User: What surface of the target does this nanobody cover?

Advisor: It covers a largely hydrophobic, mostly helical face of a STAS domain-containing protein from Pseudoalteromonas, with acidic residues at its edges. All structures and binding changes here are computational predictions, unconfirmed by measurement.

User: The target sequence is: MTMPVSFQFPSELTIYEVADIHNELKQYLSSHDVVAFNLSQITEIDSAGLQLALWMLDHCVKHNKQVTDVAQSELVKTKFDMIGVCLLVLADSGGSECL

The starting nanobody, numbered sequentially rather than by an antibody scheme, is: QVQLVESGGGSVQAGGSLRLSCAASGNTSSILFYGWFRQAPGKEREGVAALLTGIGSSYYADSVKGRFTVSLDNAKNTVYLQMNSLKPEDTALYYCAALEFSSFAKGKSMSDADYWGQGTQVTVSA

A model of the two together, with the target as the first chain:
């Protein structure tokens, strides 16, 4: 029985939610080596929410977490795609400007 | 410190395939994005593909979508660029790049990434 407990994101991940979610994420990440994240219910996300999501992924790499799943709504998929394209093709944009 | 070393370049006829490798060493746990860029003679360097570590999501320039695939082998710390259906306009020096989350958060893009390889030449003849 090695199924990870999945971290459930709320439907809104914006500047109004990120501080609380960040604290919940830190607690979850501190107690699990095998992790999963459910962003599939997110229907509203701003640049602060996107930066928190990227921080989470970076944290997992830095601390050798085994990420088994990152479920994403279509909105979240679209936002990540836009960041990737922005970073590749918009020469005068900085990283955070792509959020 | 991260060092990137590309390999796998060469000459191929149009329609052919090549796979480039980018071996990463050093403090690779700091890297949020890996990317491939290319520069043809007399042209500006352009982004080709990027990969978000952790989940492995990939992103492509329109000119290569459907033909190129970027991937990461975590065990080997090696980023690959599989290039299929090659065209003469794909001829270029191909570079691997890596961007740390901290640099991304401070406003850096992949075009000004923290680490760059030396490049590997790809030549596609008609």
């Amino acid at each position: 029985m090695t199924m990870p407990v999945s971290f459930q994101f709320p439907s809104e991940l914006t500047i109004y939610e990120v501080a609380d979610i960040h604290n919940e994420l830190k607690q979850y990440l501190s107690s699990h080596d095998v992790v999963a994240f459910n962003l599939s219910q997110i229907t509203e996300i701003d640049s602060a929410g996107l930066q928190l999501a990227l921080w989470m992924l970076d944290h997992c790499v830095k601390h050798n977490k085994q990420v088994t799943d990152v479920a994403q709504s279509e909105l979240v998929k679209t936002k990540f795609d836009m960041i990737g394209v922005c970073l590749l093709v918009l020469a005068d944009s900085g990283g955070s400007e792509c959020l | 410190q991260v060092q990137l070393v590309e390999s796998g370049g060469g000459s191929v006829q149009a329609g052919g395939s090549l796979r480039l490798s980018c071996a990463a060493s050093g403090n690779t746990s700091s890297i949020l994005f890996y990317g491939w860029f290319r520069q043809a003679p007399g042209k500006e360097r352009e982004g080709v593909a990027a990969l978000l570590t952790g989940i492995g999501s990939s992103y492509y320039a329109d000119s290569v979508k459907g033909r190129f695939t970027v991937s990461l082998d975590n065990a080997k710390n090696t980023v690959y660029l599989q290039m299929n259906s090659l065209k003469p306009e794909d001829t270029a020096l191909y570079y691997c790049a890596a961007l740390e989350f901290s640099s991304f958060a401070k406003g850096k893009s992949m075009s000004d990434a923290d680490y760059w390889g030396q490049g590997t030449q790809v030549t596609v003849s008609a």

What do S29G and L32E in CDR1 do?

Advisor: They are predicted to destabilize the complex greatly. Binder Leu32 rests against target Asp58, and glutamate puts a second negative charge there, which probably repels it. Position 29 only grazes the target as either serine or glycine.

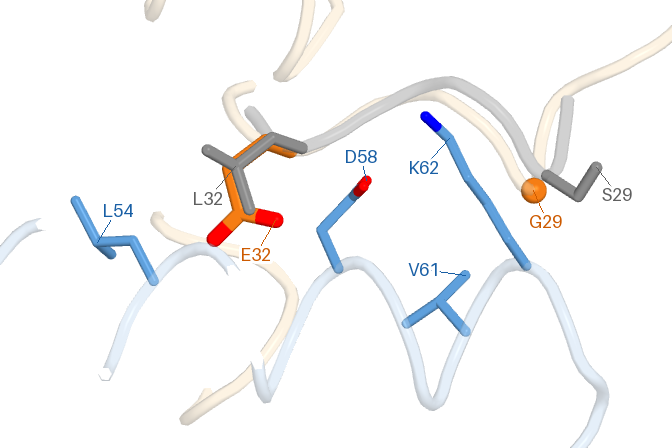
S29G and L32E near target Asp58, Val61 and Lys62, with old side chains gray, new ones orange and target residues blue. Throughout, dashed lines are the polar contacts of just the one model drawn; the discussion ignores those that don't recur across predictions.

User: What about L32V with S111A in CDR3?

Advisor: This mutant is a large predicted loss, with no reliable binding pose. The shorter valine may not reach target Asp58 as leucine does. Binder Ser111 only brushes target Leu87 and Ala91.

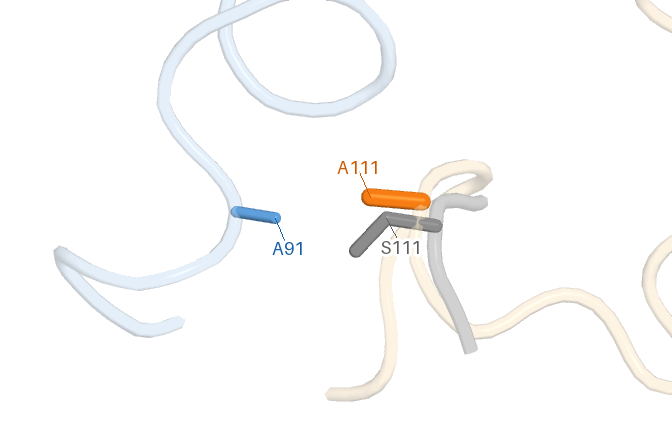
S111A beside target Ala91.

User: And S29D with S109N in CDR3?

Advisor: The pair is computed to be strongly unfavorable. Both serines lie at the fringe, Ser29 near target Asp58 and Lys62, Ser109 near target Leu87 and Gly95. No dependable pose emerges, and such light contacts do not explain the loss.

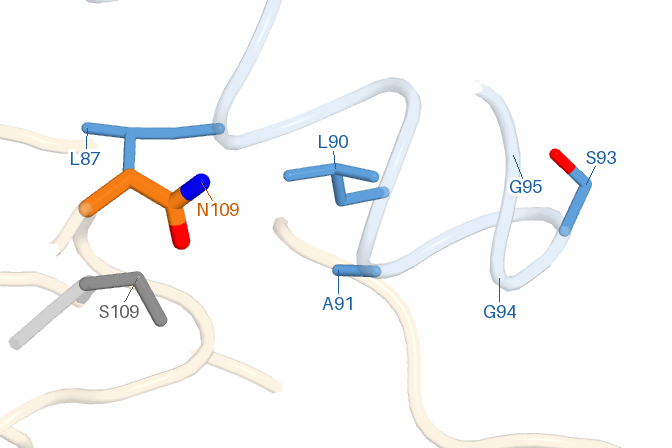
S109N near target Leu87, Ala91 and Gly95.

User: How do S29N and L32K fare?

Advisor: They are expected to reduce affinity sharply, and the placement becomes uncertain. Lysine could in principle pair with target Asp58, but it replaces leucine's compact hydrophobic contact. Asparagine's own effect cannot be separated out.

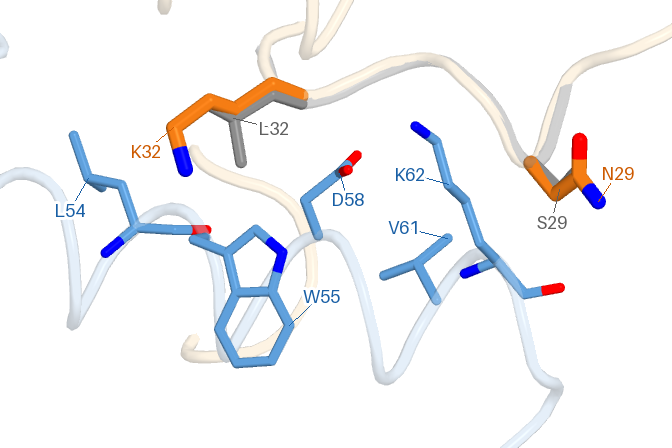
L32K and S29N, overlaid on the earlier pose, near target Asp58, Val61 and Lys62.

User: What happens with Y59Q in CDR2 and G107I in CDR3?

Advisor: Binding is predicted to weaken greatly, with no settled pose. Glutamine removes the ring lying against target Phe80, Asp81 and Gly84. Binder Gly107 makes a backbone hydrogen bond with target Gly95, where a side chain might strain the loop.

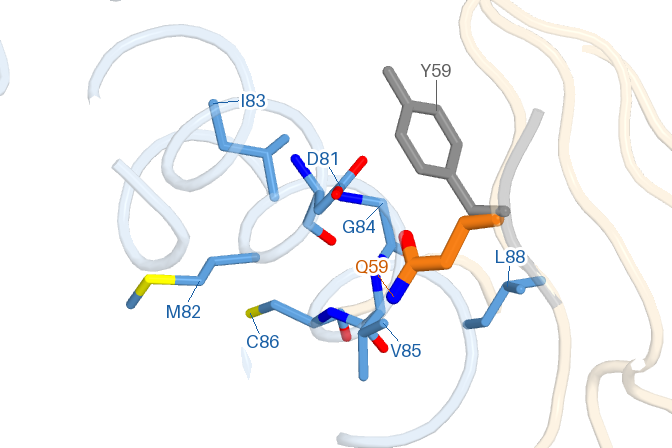
Y59Q, overlaid on the earlier pose, near target Asp81, Gly84 and Leu88.

User: And F101Y with G107N, both in CDR3?

Advisor: A large predicted loss results, without a trustworthy pose. Binder Phe101 sits against target Leu54, Trp55 and Asp58, where an added hydroxyl may fit poorly. Replacing the flexible Gly107 could equally be responsible.

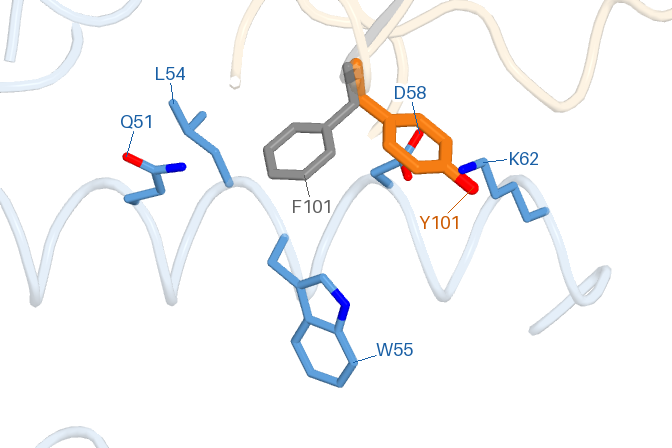
F101Y, overlaid on the earlier pose, near target Leu54, Trp55 and Asp58.

User: What about L32K with L52I in CDR2?

Advisor: This is computed to be highly unfavorable, and the pose is unresolved. Isoleucine reshapes a contact with target Leu54 and Leu57 but stays hydrophobic. The charge at binder position 32 is the more drastic change and the likelier cause.

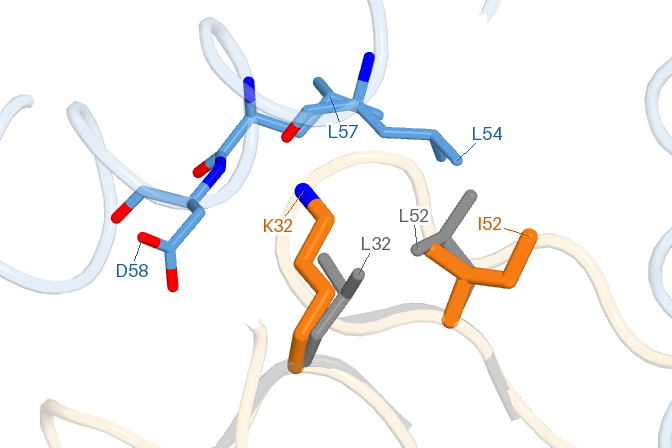
L52I and L32K, overlaid on the earlier pose, near target Leu54, Leu57 and Asp58.

User: What do L52T and Y59V do?

Advisor: They are predicted to destabilize the complex severely, leaving no clear pose. Both shrink CDR2 side chains, probably reducing the coverage of target Leu54 and Leu57 on one side and Phe80 and Gly84 on the other.

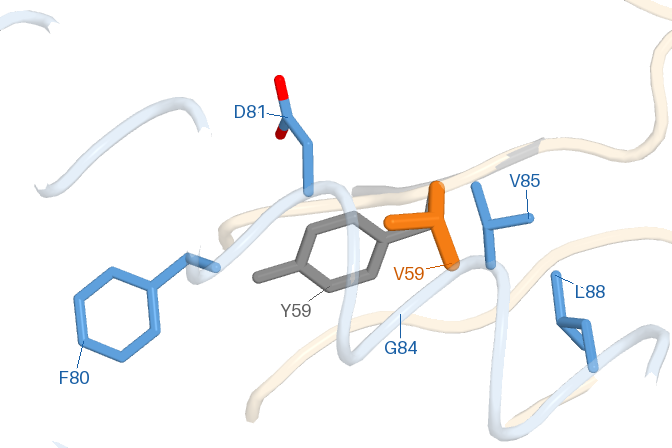
Y59V, overlaid on the earlier pose, near target Phe80, Asp81 and Gly84.

User: How about S29N with F101L?

Advisor: This mutant is predicted to strengthen binding and replaces the starting design as the running best. Binder Asn29, unlike serine, settles against target Lys62 and hydrogen-bonds to its backbone. Leu101 keeps target Leu54 and Asp58 but gives up Trp55.

Binder Leu32 also gains target Leu57 and Ala50 gains Leu87, while binder Leu52 loses Leu54. Either edit may contribute. Asn29's fit here suggests that L32K drove their earlier joint loss.

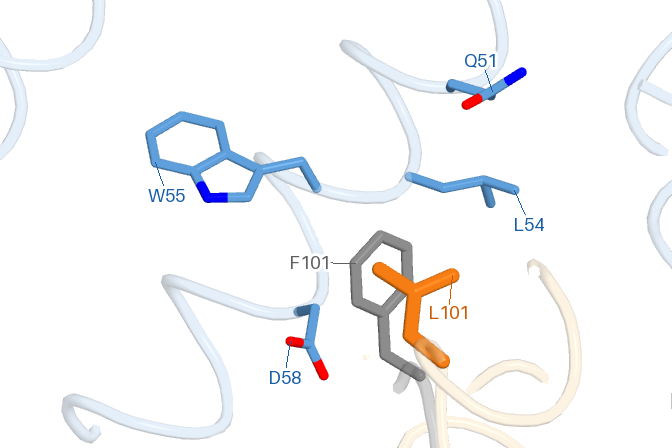
F101L near target Leu54, Trp55 and Asp58.

User: From there, what about L32F with G54A in CDR2?

Advisor: Affinity is expected to drop steeply, with no reliable pose. Phenylalanine may be too bulky for Leu32's place against target Leu57 and Asp58. Binder Gly54 only skims target Leu57, Val61 and Val67, but its flexibility could matter.

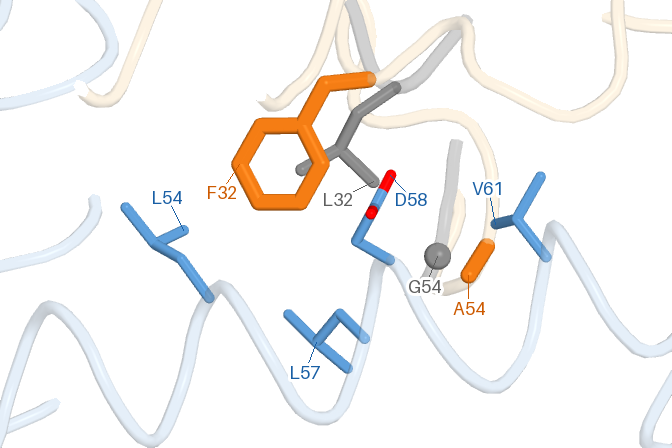
L32F and G54A, overlaid on the earlier pose, near target Leu57, Asp58 and Val61.

User: And L101F with A105G in CDR3?

Advisor: The pair is a large predicted loss, and its placement is uncertain. Restoring the ring beside target Leu54 and Asp58 may undo a better fit. Binder Ala105 hardly meets target Ser96 and Leu99, though glycine could loosen the loop.

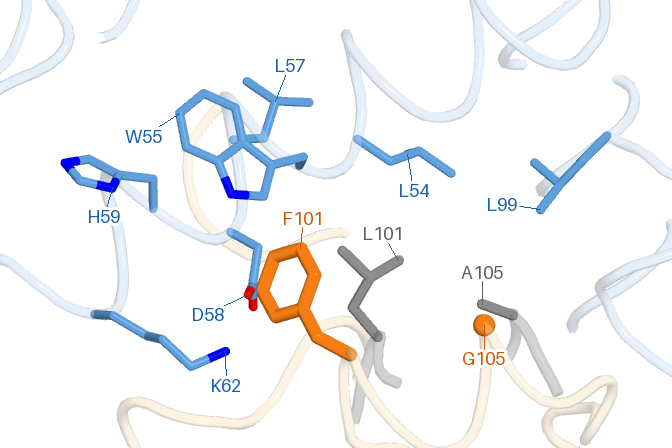
L101F and A105G, overlaid on the earlier pose, with target Leu54, Trp55, Asp58 and Leu99.

User: What do A105Y and S109L do?

Advisor: They are predicted to weaken binding greatly, without a dependable pose. Both enlarge small residues that lightly touch the target, Ala105 near Leu99 and Ser109 near Ala91 and Gly94. Crowding is possible, but the contacts do not establish it.

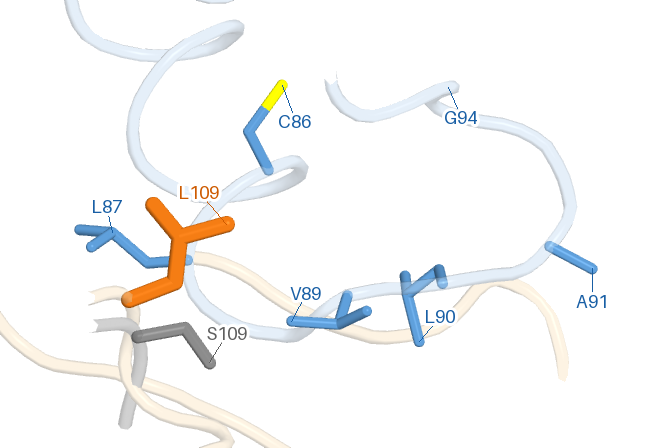
S109L near target Cys86, Ala91 and Gly94.

User: What about I55M and Y59K in CDR2?

Advisor: These are computed to be very unfavorable, with no settled pose. Binder Ile55 nestles against target Leu57, Val70 and Phe80, while Tyr59 now also hydrogen-bonds to Phe80's backbone. Two flexible chains probably substitute poorly for those firmer shapes.

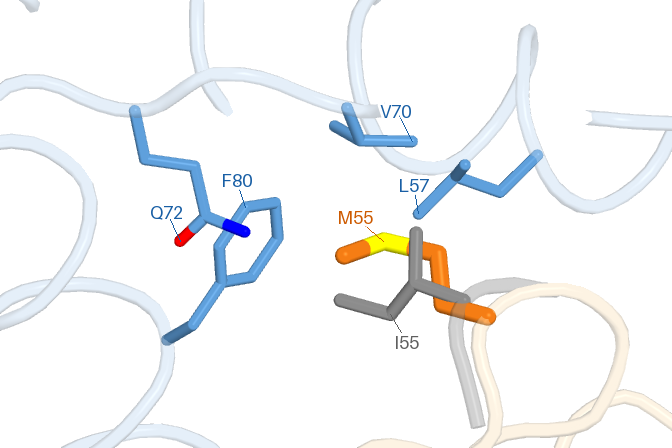
I55M, overlaid on the earlier pose, near target Leu57, Val70 and Phe80.

User: And G54D with G107A?

Advisor: A large loss is predicted, and the pose is unresolved. Aspartate brings charge near hydrophobic target Leu57 and Val61, and even alanine may disturb the backbone pairing with target Gly95.

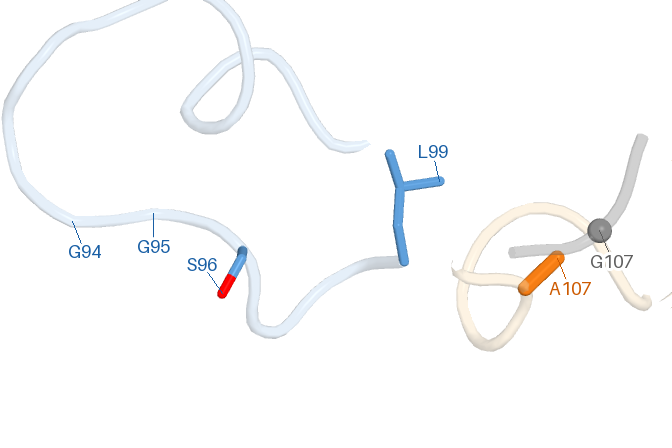
G107A near target Gly94, Gly95 and Ser96.

User: How do Y59H and L101D fare?

Advisor: They are expected to reduce affinity substantially, leaving no clear pose. Histidine may not reach target Phe80's backbone as tyrosine does. Aspartate replaces a hydrophobic contact with target Leu54 and probably repels target Asp58.

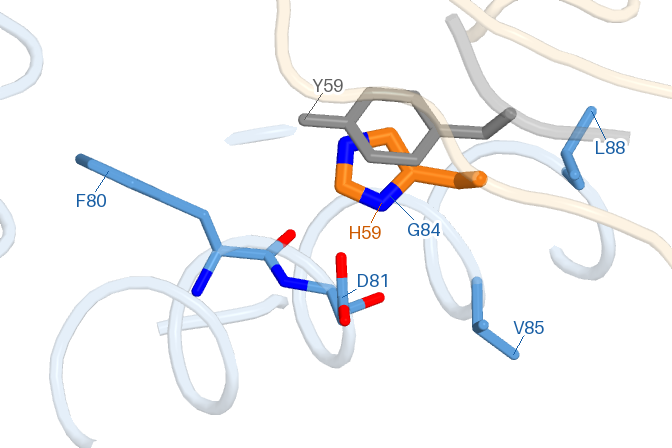
Y59H near target Phe80, Asp81 and Gly84.

User: What about S57R in CDR2 with M110L in CDR3?

Advisor: They are predicted to stabilize the complex, and this mutant becomes the running best. Binder Ser57 has no lasting contact, whereas arginine forms a salt bridge with target Asp81 and hydrogen-bonds to Gln72 and the backbone of Lys77.

Binder Leu110 keeps methionine's contact with target Leu87 and adds a backbone hydrogen bond to it, and binder Ser109 now rests on Leu87 too. Both edits plausibly help.

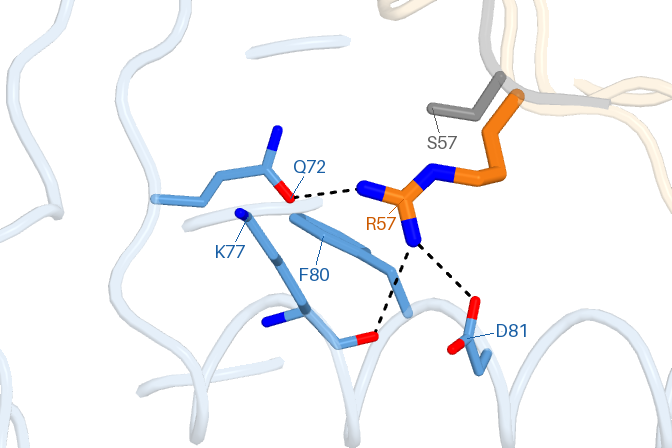
S57R near target Gln72, Lys77 and Asp81.

User: And L52I with A105T?

Advisor: This is a predicted gain, and both edits are kept. Binder position 52 shifts from target Leu57 and Phe80 to Ile83, while Thr105 stays as peripheral as alanine.

Binder Thr53 gains target Val61, and Ile55 trades Val70 for a hydrogen bond to Gln72 involving the backbone. Binder Arg57 loses its bond to Gln72 and nears the like-charged Lys77. Isoleucine's branching may reseat CDR2, though neither edit is isolated.

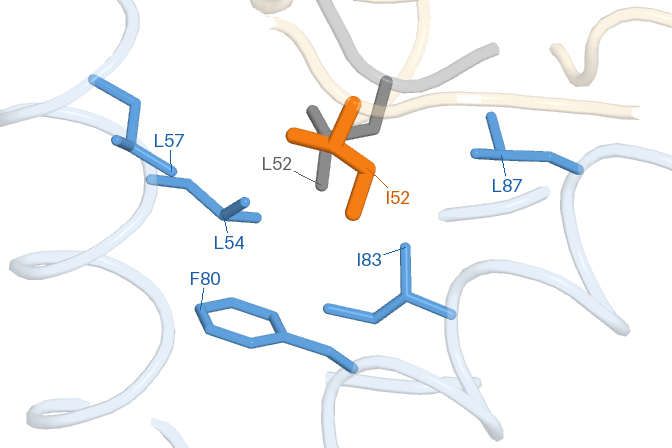
L52I near target Leu57, Phe80 and Ile83.

User: Which design is best overall?

Advisor: The one carrying S29N, L52I, S57R, F101L, A105T and M110L, which has a confidently modelled interface and a large predicted gain over the start.

Its sequence is: QVQLVESGGGSVQAGGSLRLSCAASGNTNSILFYGWFRQAPGKEREGVAALITGIGRSYYADSVKGRFTVSLDNAKNTVYLQMNSLKPEDTALYYCAALELSSFTKGKSLSDADYWGQGTQVTVSA

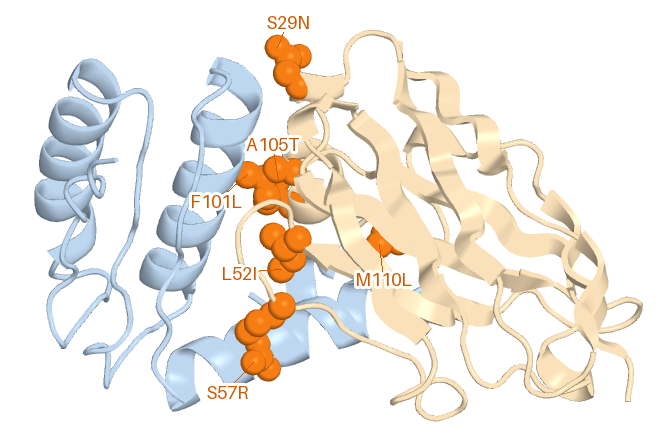
The final complex, with the target pale blue, the binder pale orange and side chains differing from the start as orange spheres.

User: What does this target want from a binder?

Advisor: The predictions favor hydrophobic coverage with well-placed polar contacts around it. Leucines at binder positions 32 and 101 cover the target's Leu54, Leu57 and Asp58 patch. Binder Ile52, Ile55 and Tyr59 cover target Ile83, Phe80 and Gly84, while Phe33, Phe37, Ala50, Phe104 and Leu110 gather around target Leu87 and Leu88.

At the rim, they favor binder Asn29 against target Lys62, Arg57 paired with target Asp81, and CDR3 backbone hydrogen bonds to target Leu87 and Gly94 through Ser96.

They disfavor mutants that replace binder Leu32, Tyr59, Gly54 or Gly107, or put acidic side chains near target Asp58. Because every edit comes paired with another, these preferences for individual positions remain inferences.